The target is a response regulator receiver domain protein from Bacillota. Its binding site combines a helical stretch near the N-terminus with loop and helix residues farther along the chain, and presents both nonpolar and charged side chains.

Target sequence: MIEIMIAEDQQLIRESLKIIIDSQPEYTVVAALENGEQVLQALKQQRADIILMDIRMPVMDGVECTRRIKESYPDVHVLILTTFVEDELVMQALLHGASGYVLKGISLQELRRAVRIVLEGGSILDPEVAQRMIAMMQKTAEASKCTAGSAAACAQVNTEKLNKREWKIIQLIGEGLSNREIARRLIFTEGTIRNNLTVILEKLQLRDRTQLAIWYLQNGKQLQSYTVK

The starting design is an 88-residue helical minibinder: SLREMFRRLRRRLREVYAAFRGLSDDIRFETGKEILAIEQVLLLIKELIEEMEKADPKKAKKIKKIIKRLMKLVSKEIVKILKKIRSQ

A model of the two together, with the target as the first chain:
Amino acid sequence: MIEIMIAEDQQLIRESLKIIIDSQPEYTVVAALENGEQVLQALKQQRADIILMDIRMPVMDGVECTRRIKESYPDVHVLILTTFVEDELVMQALLHGASGYVLKGISLQELRRAVRIVLEGGSILDPEVAQRMIAMMQKTAEASKCTAGSAAACAQVNTEKLNKREWKIIQLIGEGLSNREIARRLIFTEGTIRNNLTVILEKLQLRDRTQLAIWYLQNGKQLQSYTVK
Amino acid sequence: SLREMFRRLRRRLREVYAAFRGLSDDIRFETGKEILAIEQVLLLIKELIEEMEKADPKKAKKIKKIIKRLMKLVSKEIVKILKKIRSQ
Repeated sequence: MIEIMIAEDQQLIRESLKIIIDSQPEYTVVAALENGEQVLQALKQQRADIILMDIRMPVMDGVECTRRIKESYPDVHVLILTTFVEDELVMQALLHGASGYVLKGISLQELRRAVRIVLEGGSILDPEVAQRMIAMMQKTAEASKCTAGSAAACAQVNTEKLNKREWKIIQLIGEGLSNREIARRLIFTEGTIRNNLTVILEKLQLRDRTQLAIWYLQNGKQLQSYTVK
Repeated sequence: SLREMFRRLRRRLREVYAAFRGLSDDIRFETGKEILAIEQVLLLIKELIEEMEKADPKKAKKIKKIIKRLMKLVSKEIVKILKKIRSQ
């Protein structure tokens, strides 16, 4: 039984999502809340596997809520709900560790798919948002971590430690596949994929799966074609 | 049928749009958000009707119950909006 929280300030949408999600045998809505502050209070007493988080809410918005969730409950997935594709708050929530976002007006099938992908260890990123995040990460990395004139050398050294299997996993992560889908494709267990992902993140000095997907799309794809044996 | 009930809800929503045009700017903002929420749920209902029509009889019966619950919520919201407008 997968436990879902909903954070949505509009009562009609909140109640409608609860009815739809609770109708699925594998899911249960454990709380339906009006703002980020209520989410944090609920997490003190009730565990959740994923939170459907409206980005714009009164009292505490989805950005601040995501930040606090990821500090105190890092295993809880956050899927952002937004009205706008290019909302700056969405980008901030993603940088705080949200697993992705969906537009509020998408079809029910796409919402169900997005939830499944996130629960299976995937991410939901719009390519345009991903490109903007890459630009922000490049500026941050150059200013604080890789500005010592060795950025290209660091990237090259890190990728030389990757074997064929690790590159294949990275490629499939960049294509948006979940851990379960990658395990099925490569005939491994999900546990094996999770363990390999941990090693890959350490080798590349990346914080999480979202950073890895972005890194691959930015430069890793080109490096793969020249370094994979 | 559920499709006839859906059309009735859309007709009632047109009544809300007509009343909406006569509102002051500050009430118009909040009421506009409520109308957009109704449109979103009506899209979900339409998709569920299509899913029900393709489903086997057991699954279709469950989906039908969900649709009726959602339609009741939409109907209540329409009544609420119209009452708010009339209290101007």

The binder's second helix runs past the target's L12, I13, S16 and I20 and reaches S107, L108, Q109 and R112. Its third helix lies along the target's L12, E15, S16, I19, I20 and S23. Each variant carries one new binder mutation and is compared with the running best, which is initially the starting design. All structures and binding outcomes here are computational estimates, and none has been measured.

L73→S, in the third helix, is predicted to impair binding. The leucine rests against the target's I19 and E15, whereas serine only grazes the target's L12. The likely cost is the loss of nonpolar surface that a small, polar side chain cannot replace. The starting design remains the running best.

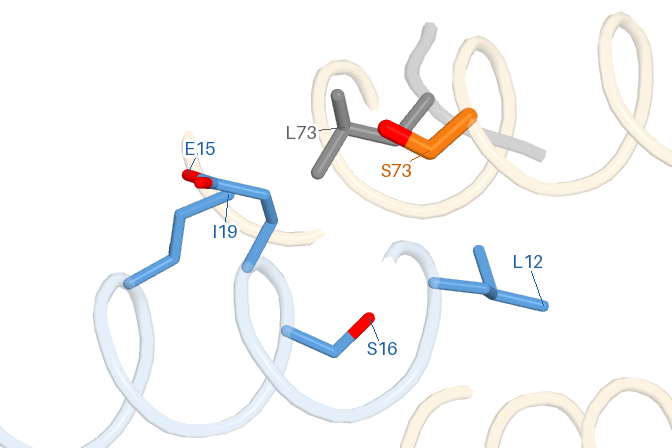
L73→S beside the target's L12, E15, S16 and I19, with the old side chain in gray, the new one in orange and the target's residues in blue. Dashes in these pictures mark polar contacts in a single prediction; the description keeps to bonds found in a majority of the models.

With E51→K, in the second helix, predicted binding is reduced. The glutamate forms a salt bridge with the target's R112. Lysine has the same charge as that arginine, so it cannot keep the bridge, and it merely brushes the target's L108 and Q109. The binder's L48 also comes away from L108. Reversing the charge seems to loosen this end of the interface, and E51 is kept.

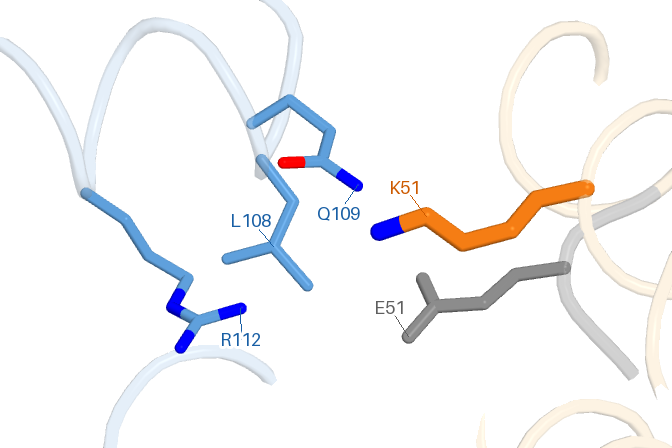
E51→K with the target's L108, Q109 and R112.

L44→M, also in the second helix, is predicted to improve binding. The leucine sits against the target's I20 and L108. In this model methionine keeps only I20, and the binder's L73 loses its contact with the target's I19, so the contacts do not account for the gain. One possibility is that an unbranched, flexible side chain settles more comfortably into this nonpolar patch. The variant becomes the running best.

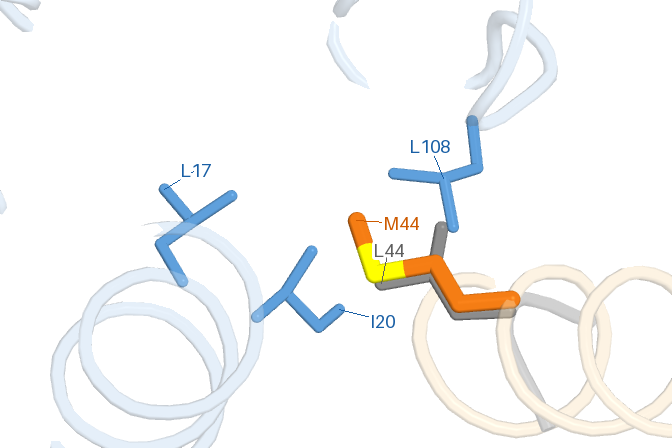
L44→M with the target's L17, I20 and L108.

F29→A is predicted to be helpful. Position 29 lies in the second helix, but neither phenylalanine nor alanine makes a lasting contact with the target. Elsewhere, the binder's E47 recovers a hydrogen bond to the backbone of the target's Q109, which it also makes in the starting design. Any benefit is presumably indirect, perhaps through the way the helix sits once the bulky ring is gone. The running best now carries L44→M + F29→A, and in its model M44 touches the target's L108 as well as I20.

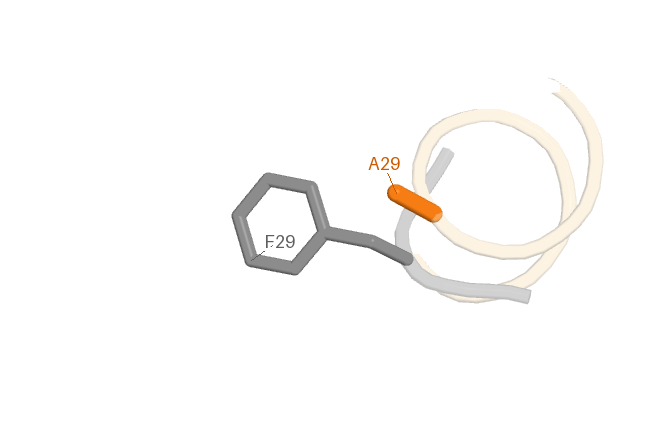
F29→A, with no target residue near enough to be drawn.

L73→D is predicted to be harmful. In the running best, the leucine lies against the target's E15. Aspartate gives up that contact and only skims the target's L12 and I19, while the binder's L70 loses I19. A short, negatively charged side chain is probably a poor match for a spot bordered by nonpolar residues and a glutamate. The mutation is dropped.

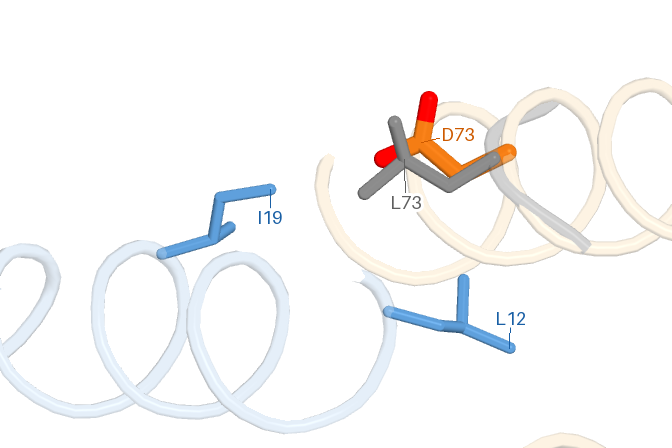
L73→D with the target's L12 and I19, the old binder overlaid on the new pose.

Predicted binding is reduced by A37→R, in the second helix. The alanine tucks against the target's I13. Arginine keeps that contact and also lies along the target's Q10, making a hydrogen bond to it. The binder's L73 regains the target's I19, but I38 loses the target's L12. An added hydrogen bond does not guarantee a better design: here the long, charged side chain may disturb the close fit next to it. A37 stays.

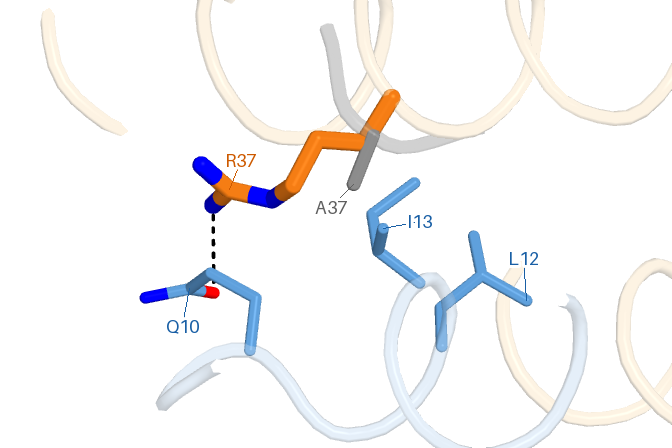
A37→R with the target's Q10, L12 and I13.

L70→V, in the third helix, leaves predicted binding essentially unchanged. Leucine spans the target's S16, I19 and I20, while the shorter valine reaches only I19. Meanwhile, the binder's V41, M44 and L48 pick up contacts with the target's I13, L17 and I20, respectively. These gains along the second helix may offset what valine gives up. With no clear advantage, the mutation is not carried forward.

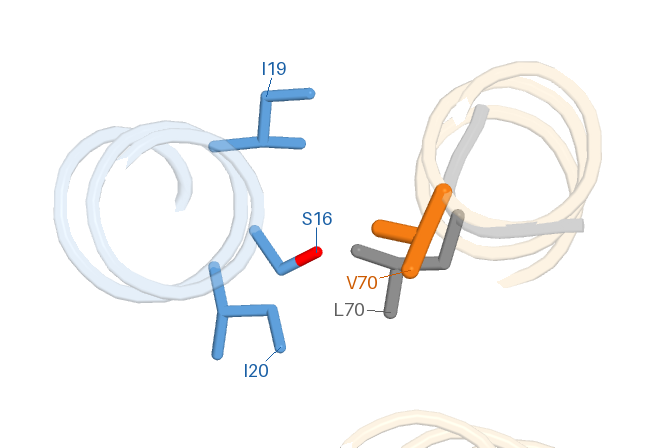
L70→V with the target's S16, I19 and I20.

I66→A, one turn earlier in the third helix, is predicted to be harmless. Isoleucine leans on the target's S23, and alanine has only a glancing contact with S23 and I19. Since most of the side chain can go at little predicted cost, this contact seems to contribute little. The running best keeps I66.

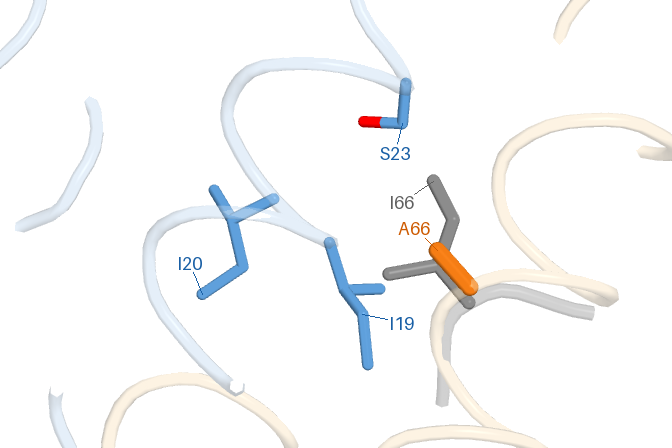
I66→A with the target's I19, I20 and S23.

L73→F is predicted to impair binding. The ring keeps leucine's contact with the target's E15 and extends to L12 and I19. The binder's M44, L48 and I66 also gain contacts, with the target's L17, I20 and I19, respectively. However, the binder's L70 loses I19, and E47 loses its hydrogen bond to the target's Q109 backbone. Being nonpolar is apparently not enough at position 73, where a large, rigid ring may unsettle its neighbors. Leucine is retained.

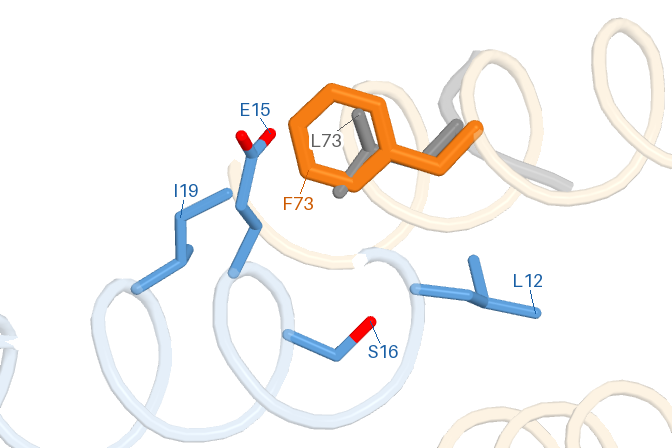
L73→F with the target's L12, E15, S16 and I19.

With Q40→E, in the second helix, predicted binding is about the same. Glutamine rests against the target's K104. Glutamate adds a salt bridge to that lysine, a hydrogen bond to the target's T83 and a contact with I13. The binder shifts on the target, and its A37 gains Q10 and L12 while its V41 gains I13. Farther along the helix, M44 leaves the target's L108, and E47 loses both its contact with S107 and its hydrogen bond to the L108 backbone. The gains at one end appear to be paid for at the other, and the running best stands.

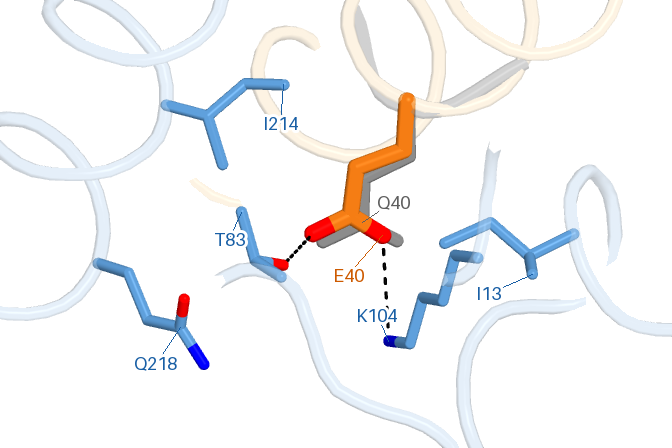
Q40→E with the target's I13, T83, K104, I214 and Q218, the old binder overlaid on the new pose.

I38→V, in the second helix, is predicted to be neutral. Both side chains sit against the target's L12. Valine is branched like isoleucine and only one carbon smaller, which seems sufficient for this contact. I38 is kept.

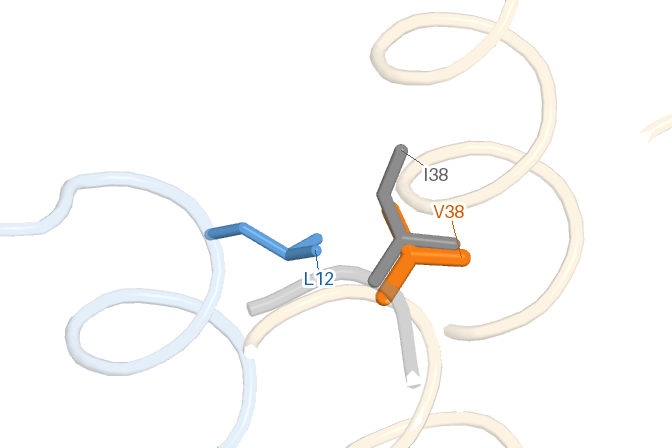
I38→V with the target's L12.

Predicted binding is unchanged by I66→L. Leucine preserves isoleucine's contact with the target's S23 and adds I19, which the binder's L73 also regains. The extra packing brings no clear predicted benefit, in keeping with the tolerance for alanine at position 66. The mutation is not adopted.

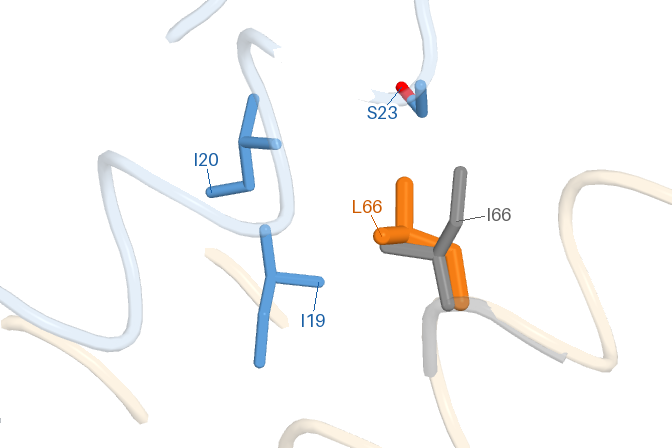
I66→L with the target's I19, I20 and S23.

L73→E is predicted to be harmful. Where leucine presses against the target's E15, glutamate only brushes L12, E15 and I19, and it brings a negative charge near that of E15. Serine, aspartate, phenylalanine and glutamate all fare worse than leucine here, which suggests that the position needs both nonpolar character and moderate size. L73 stays.

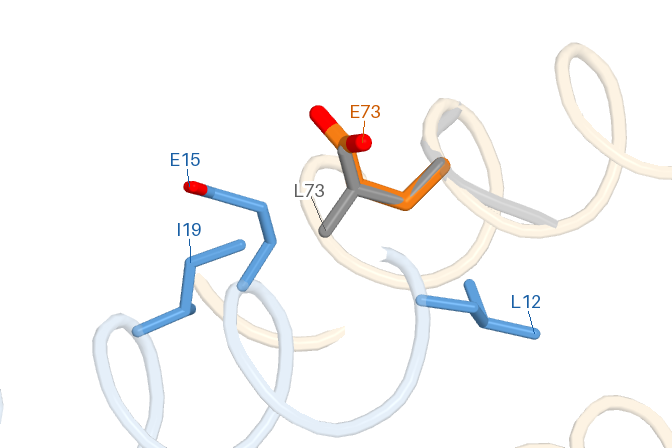
L73→E with the target's L12, E15 and I19, the old binder overlaid on the new pose.

With L48→V, in the second helix, predicted binding is reduced. Leucine packs against the target's L108, which valine scarcely reaches. The binder's M44 and E47 lose their contacts with L108 too, including E47's hydrogen bond to its backbone. New contacts from the binder's Q40 and V41 to the target's I13, and from M44 to L17, do not make up the difference. Leucine's length probably helps seat this part of the helix, and it is retained.

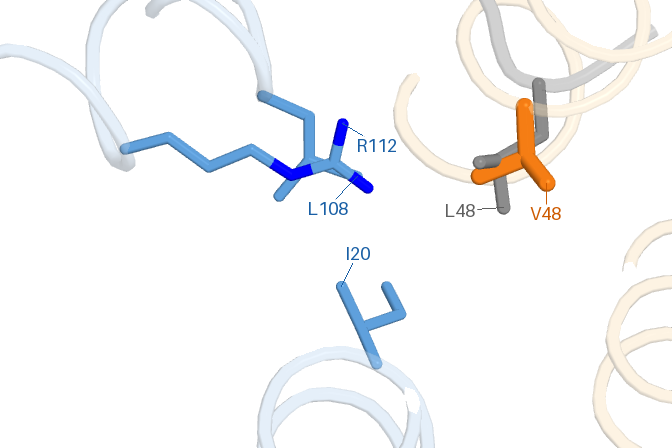
L48→V with the target's I20, L108 and R112.

L70→I is predicted to be harmless. Isoleucine covers the same target residues as leucine: S16, I19 and I20. The binder's A37 gains the target's Q10, and its Q40 and V41 gain I13, while M44 and E47 lose their hold on L108, including the backbone hydrogen bond. So losing those L108 contacts does not always lower predicted binding. Together with the valine variant, this suggests that position 70 accepts several aliphatic shapes. The running best keeps L70.

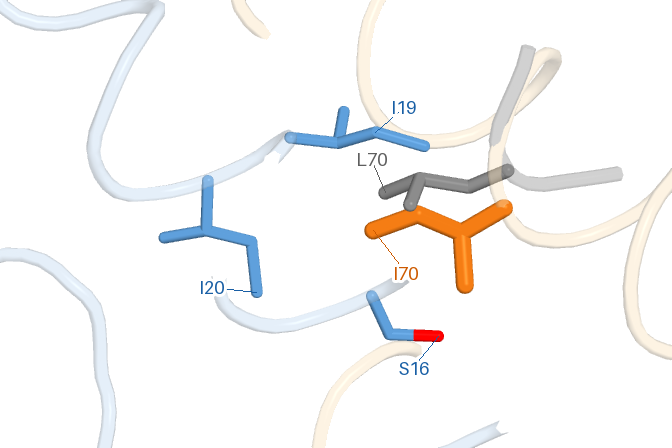
L70→I with the target's S16, I19 and I20.

I66→M makes no clear difference to predicted binding. Methionine reaches beyond isoleucine's partner, the target's S23, to I19 and I20. The binder's Q40 also gains a contact with the target's I13 and a hydrogen bond to the K104 backbone. Position 66 again appears indifferent to how much nonpolar surface it supplies, and the mutation is set aside.

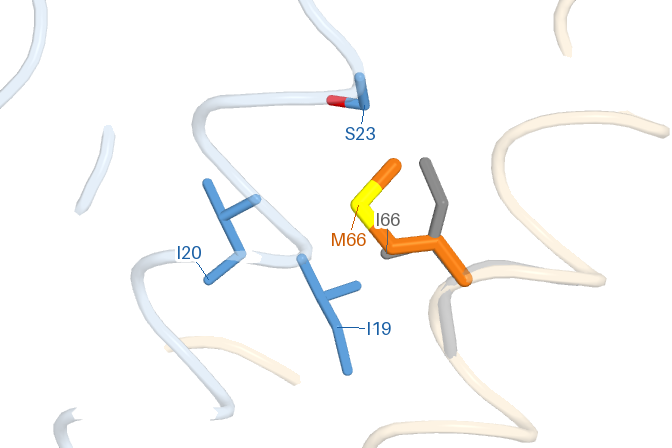
I66→M with the target's I19, I20 and S23, the old binder overlaid on the new pose.

E47→Q, in the second helix, leaves predicted binding about the same. Glutamate lies against the target's S107 and L108 and accepts hydrogen bonds from the backbone of L108 and Q109. Glutamine keeps only the S107 contact. The binder's M44 also loses L108, and E51 loses its salt bridge to the target's R112. In exchange, the binder's A37 gains the target's Q10, and its Q40 and V41 gain I13. Those contacts may compensate, so E47's hydrogen bonds do not look indispensable. The mutation is not carried forward.

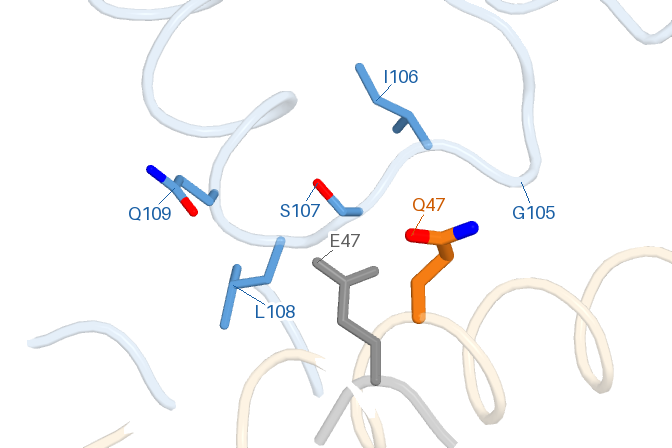
E47→Q with the target's G105, I106, S107, L108 and Q109.

The best design overall is L44→M + F29→A. It is predicted to bind better than the starting design, and its interface is modelled with confidence.

Final sequence: SLREMFRRLRRRLREVYAAFRGLSDDIRAETGKEILAIEQVLLMIKELIEEMEKADPKKAKKIKKIIKRLMKLVSKEIVKILKKIRSQ

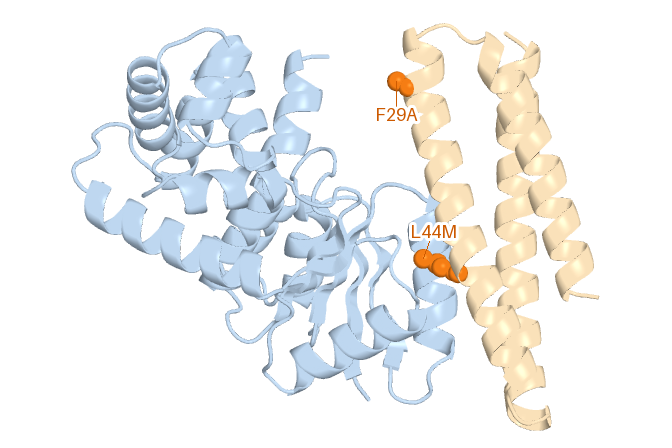
The final complex, with the target in pale blue, the binder in pale orange and the side chains that differ from the start as orange spheres.

Against this target, the predictions favor well-fitted nonpolar side chains on two helices, with a complementary charge at one end. On the binder's second helix, they favor methionine at 44 against the target's I20 and L108, leucine at 48 to reach L108, and glutamate at 51 opposite R112. Alanine suits 37, beside the target's I13, and isoleucine or valine suits 38, against L12. Away from the interface, alanine is preferred to phenylalanine at 29. On the third helix, they favor leucine at 73, near the target's E15 and I19, and accept leucine, isoleucine or valine at 70.

Position 66 tolerates small and large nonpolar side chains, and either glutamate or glutamine serves at 40 and 47. The binder's V41, R69 and E77 also touch the target but are untested. The changes to avoid, according to the predictions, are a positive charge at 51, arginine at 37, shortening 48 to valine, and a small polar, acidic or bulky aromatic side chain at 73.